Nanobody design against a clostridial lipoyl-binding domain protein

A glutamate followed by a pair of isoleucines marks the first strand of the target, a lipoyl-binding domain-containing protein from Clostridia. The binder is a nanobody (VHH), numbered sequentially rather than by an antibody scheme. All structures and binding effects here are computed, not measured.

Target sequence: MAEIITMPRLGSTMKEGTIIEWLKKEGDHIDEGEELFVVETSKLTNEVESEVEGFLLKILAEAADEDADETAAIPCQSPVCIIGEKDEDISDLLEQCK

Starting binder: DVQLVESGGGLVQPGGSLRLSCAASGDILRIVYSGWYRQAPGKQRELVATIDDNGDTDYADSVKGRFTISRDNAKNTVYLQMNSLRPEDTAVYYCNALAFKGPTIMRLYWGQGTLVTVSS

In the starting model, binder T104 and M106 in CDR3 pair backbone to backbone with target T6 and I4, with binder I105 between them. Binder K101 and R107 form salt bridges with target E3. Binder Y33, R45 and L108 reach the target's C-terminal helix, which carries D92, L93 and Q96. Every mutation is made in the binder, on the parent sequence, meaning the best design so far.

Binding is evaluated for F100M/I105E, which is predicted to hurt it severely. Binder F100 lies against target T6 and Q77, and I105 against target E3, I5 and E51, but the variant has no reliable binding pose. A new carboxylate between target glutamates is a plausible cause, though F100M may contribute.

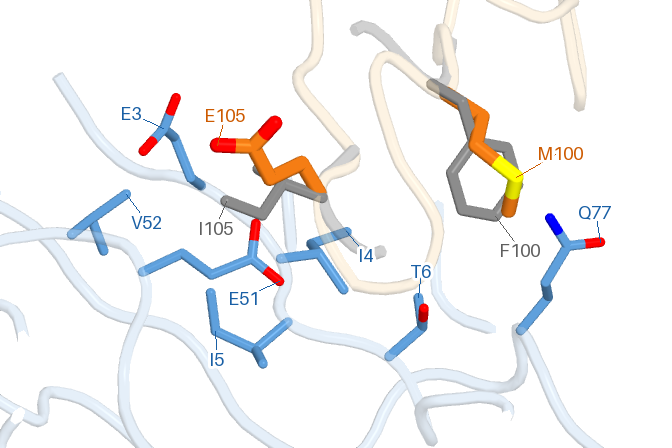
I105E and F100M overlaid on the parent pose near target E3, E51 and Q77, with old side chains gray, new ones orange and target residues blue. Here and below, any dashes link polar atoms that lie close in one sampled model; the text goes by what most predictions agree on, which may be fewer bonds.

R107K presumably leaves the binder on par with the parent sequence. Lysine keeps arginine's contact with target M1 but loses target E3, salt bridge included, while binder T104 gains a hydrogen bond to target E51. That salt bridge appears dispensable.

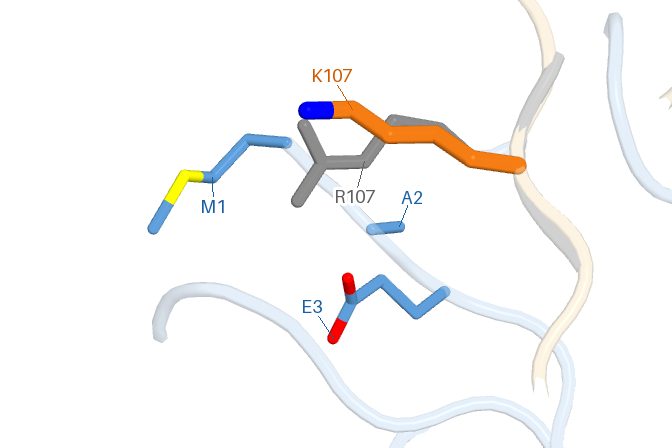
R107K beside target M1 and E3.

Predicted binding under Y33F/R107I is preserved. Phenylalanine in CDR1 rests on target Q96 as tyrosine does, and isoleucine covers target M1 and E3 without arginine's charge. Neither the hydroxyl nor the charge seems essential.

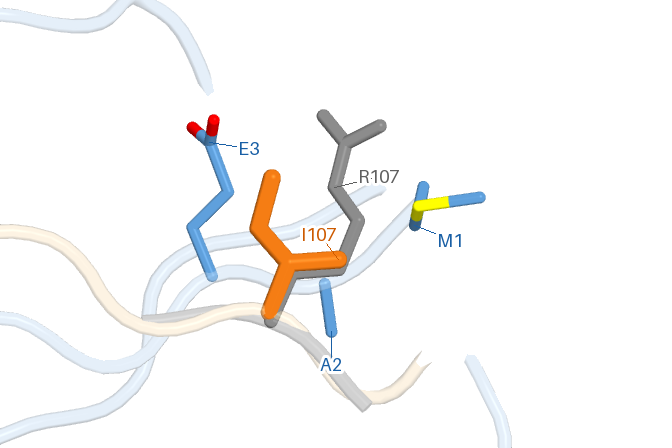
R107I beside target M1 and E3.

The L98R/F100I/R107P variant is expected to bind far more weakly than the parent sequence. It cannot be placed with confidence. The mutations put a charge where binder L98 meets hydrophobic target I4, remove the ring beside target T6 and Q77, and set a proline next to the paired strand. Any of these could be responsible.

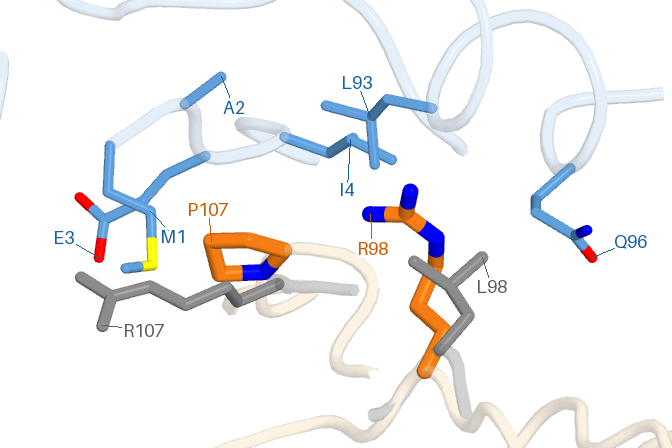
L98R and R107P overlaid on the parent pose near target M1, E3 and I4.

Once R30S/Y33L is introduced, the modelled interaction stays about the same. Serine gives up binder R30's hydrogen bond to target Q77, and leucine only grazes target Q96. Binder T104 bonds to target E51 and framework W110 settles against target D92, perhaps offsetting these CDR1 losses.

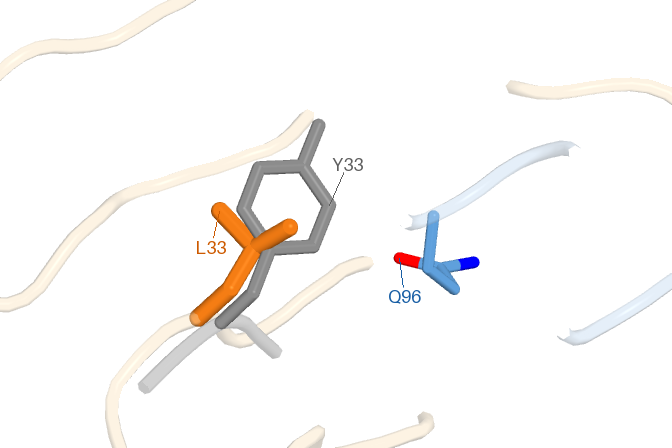
Y33L beside target Q96.

If R30E/K101L/L108F is tested, it should come out far behind the parent sequence. No dependable pose emerges. The mutations reverse the charge beside target Q77, remove a salt bridge partner of target E3, and enlarge the side chain against target D92 and L93. Repulsion from this acidic target or crowding at the helix could explain the loss.

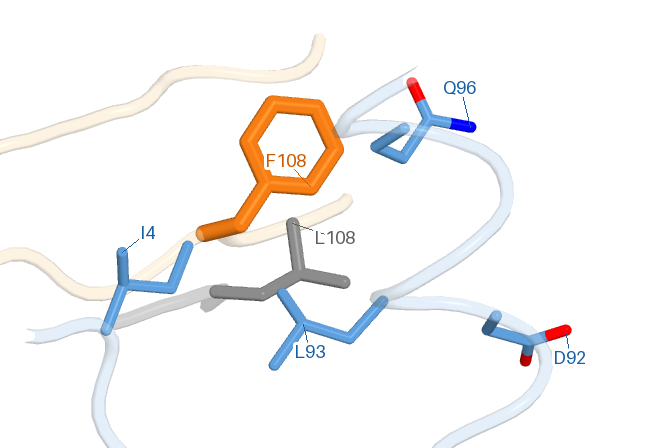
L108F among target I4, D92, L93 and Q96.

N54R/G102T is predicted to help binding. Binder position 54, in CDR2, has no stable target contact before or after, and T102 just brushes target E51, which glycine does not. Binder T104 bonds to target E51, but it also does so in neutral variants, so the contacts leave the gain largely unexplained. Added positive charge or a stiffer CDR3 may help. Both mutations join the parent sequence.

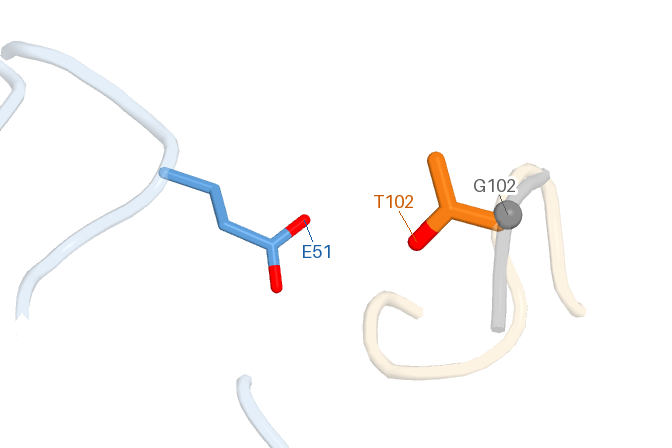
G102T near target E51.

Y33F alone presumably makes the binder no better or worse than the new parent sequence. Either ring lies against target Q96, suggesting again that the hydroxyl adds little.

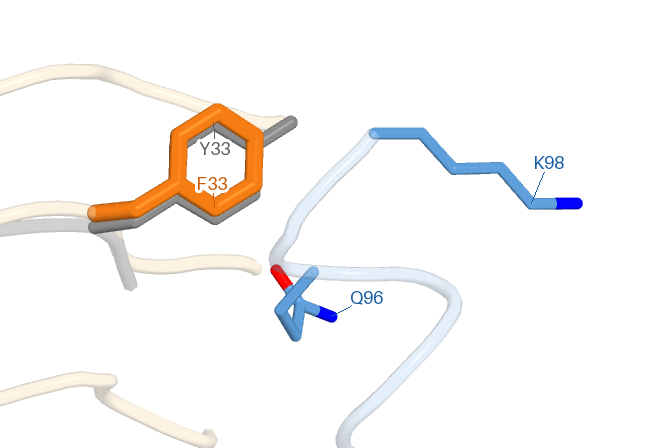
Y33F near target Q96 and K98.

Under I105A, predicted binding is severely impaired. Isoleucine fits against target E3, I5 and E51, whereas alanine only skims the strand from E3 to T6. Binder M106 also loses its packing with target T6 and P79, although T104 gains target P8. This single mutation suggests that bulk at 105 seats the surrounding loop.

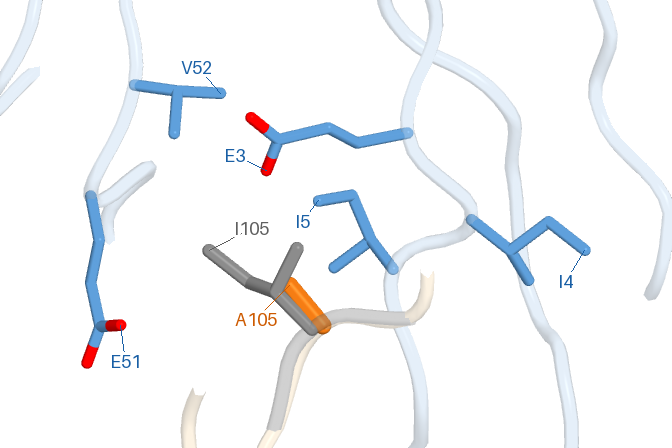
I105A among target E3, I5 and E51.

The T102P/T104F/I105T variant is expected to bind much more weakly than the parent sequence. Its pose is uncertain. Phenylalanine lacks the hydroxyl suited to binder T104's hydrogen bonding near target T6 and E51, threonine makes 105 smaller and more polar, and proline constrains the loop. Their effects cannot be separated.

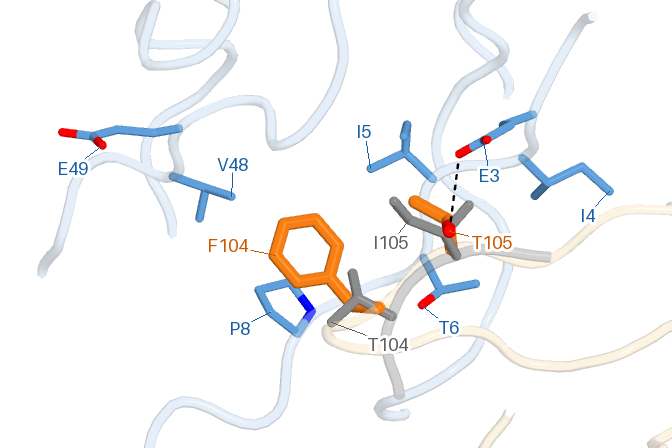
T104F and I105T near target I5, T6 and P8.

With Y33R in place, the modelled interaction strengthens. Arginine keeps tyrosine's contact with target Q96, and binder N96 and L98 now engage that glutamine too, N96 through a hydrogen bond. Binder K101 loses packing with target E3, and M106 with target P79. A flexible, positive hydrogen bond donor may suit this polar helix end better than the rings or leucine do. Y33R is carried forward.

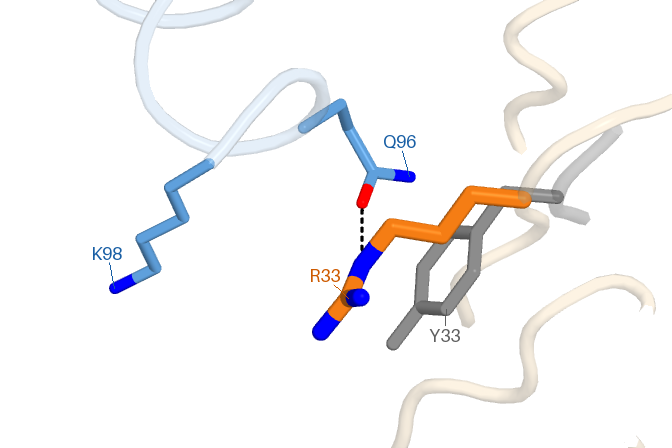
Y33R near target Q96 and K98.

P103G/I105L should come out behind the parent sequence. Glycine loses binder P103's backbone hydrogen bond to target Q77, and leucine leans on target I5 instead of E3 and E51. Binder N96 also stops packing against target Q96. A looser turn or the altered branching at 105 could be the cause.

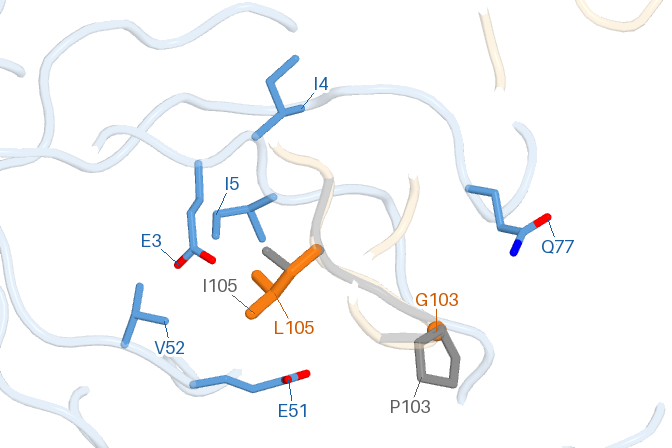
P103G and I105L near target E3, I5, E51 and Q77.

N96G/M106Q/L108N is predicted to hurt binding. Glycine loses binder N96's hold on target Q96, while glutamine keeps M106's backbone pairing and contacts with target I4 and T6. Binder N108 retains target L93 and, like framework Y37, bonds to target Q96, but it leaves target D92, whose salt bridge with binder R45 also disappears. The new hydrogen bonds apparently do not make up for the losses.

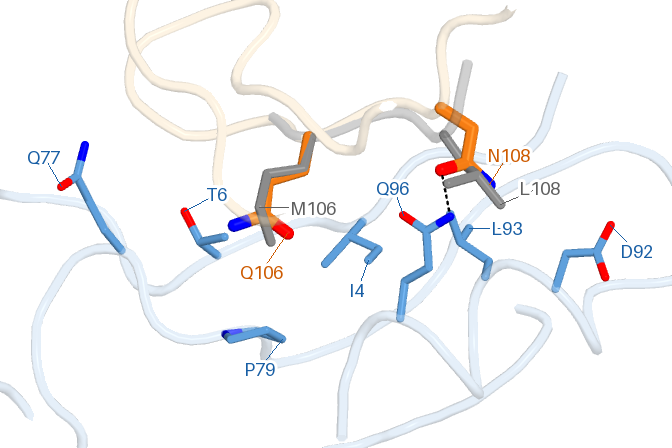
M106Q and L108N near target I4, T6, D92, L93 and Q96.

T57I/A99V/K101V presumably makes the binder superior to the parent sequence. None of the new side chains steadily contacts the target, and binder K101's salt bridge to target E3 is gone. Binder W110 gains a hydrogen bond to target D92, while binder R33 and N96 lose packing with target Q96, and N96 its hydrogen bond. The contacts do not clearly explain the gain, though valines might favor an extended CDR3. All three mutations enter the parent sequence.

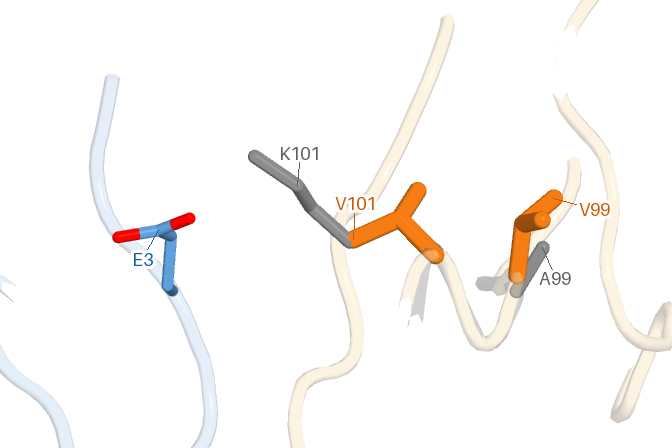
A99V and K101V near target E3.

Predicted binding under N96Y/F100Y/I105V is impaired. Binder Y96 meets target Q96 more fully than asparagine does, Y100 keeps target T6 and Q77, and V105 touches target E3, I5 and E51. Binder T102 gains a hydrogen bond to target E51, while W110 loses its bond to target D92. That loss or the smaller side chain at 105 may matter, but neither is isolated.

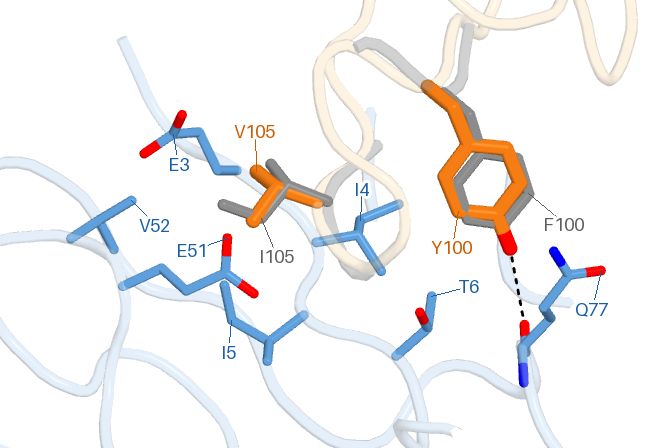
F100Y and I105V near target E3, T6, E51 and Q77.

The R30S/V99I variant is expected to bind about as strongly as the parent sequence. Serine again drops the hydrogen bond to target Q77 at no evident cost, and binder position 99 stays clear of the target with either side chain.

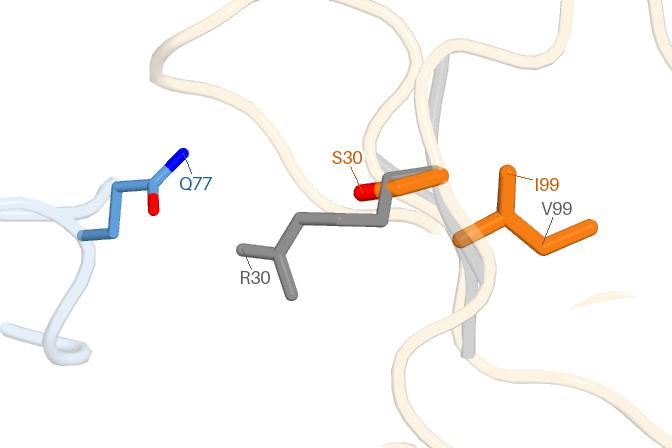
R30S and V99I near target Q77.

Once R30E/L108N/Y109L is introduced, the modelled interaction weakens sharply. Binder E30 loses arginine's bond to target Q77, N108 keeps target L93 but not D92 or Q96, and L109 scarcely reaches target M1, which tyrosine covers. Binder L98 leaves target Q96 and W110 loses its bond to target D92, although binder N96 bonds to target Q96 again. Since serine is tolerated at 30, the negative charge or the reduced hydrophobic contact is the likelier cause.

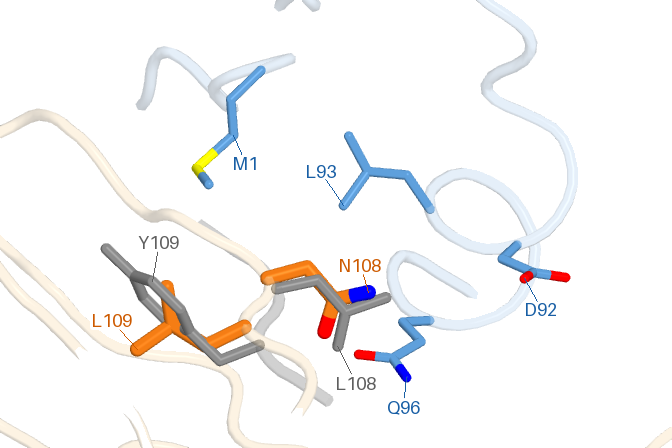
L108N and Y109L near target M1, D92, L93 and Q96.

The best design overall carries Y33R/N54R/T57I/A99V/K101V/G102T. It is predicted to bind far better than the starting binder, with a confidently modelled interface.

Final binder: DVQLVESGGGLVQPGGSLRLSCAASGDILRIVRSGWYRQAPGKQRELVATIDDRGDIDYADSVKGRFTISRDNAKNTVYLQMNSLRPEDTAVYYCNALVFVTPTIMRLYWGQGTLVTVSS

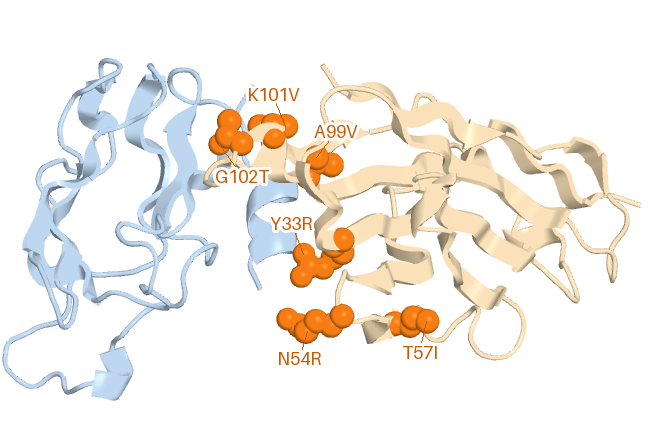
The final complex, with the target pale blue, the binder pale orange and side chains that differ from the start as orange spheres.

The predictions favor a CDR3 that pairs with the target's first strand through binder T104 and M106, with threonine also bonding to target E51. Isoleucine at binder 105, against target E3 and E51, is the clearest preference: alanine alone is very costly, and every variant replacing the isoleucine falls behind. Binder F100 against target T6 and Q77, and L108 against target D92, L93 and Q96, are worth keeping, though they are only changed in combination. At the helix, the models favor binder R33 hydrogen bonding to target Q96 with binder L98 alongside, and binder R45 and W110 engaging target D92.

Salt bridges to target E3 appear individually optional, as does binder R30's bond to target Q77. On weaker evidence from combined mutations, the predictions argue against acidic residues at binder 30 or 105, new prolines in CDR3, and polar replacements for the binder leucines at 98 and 108.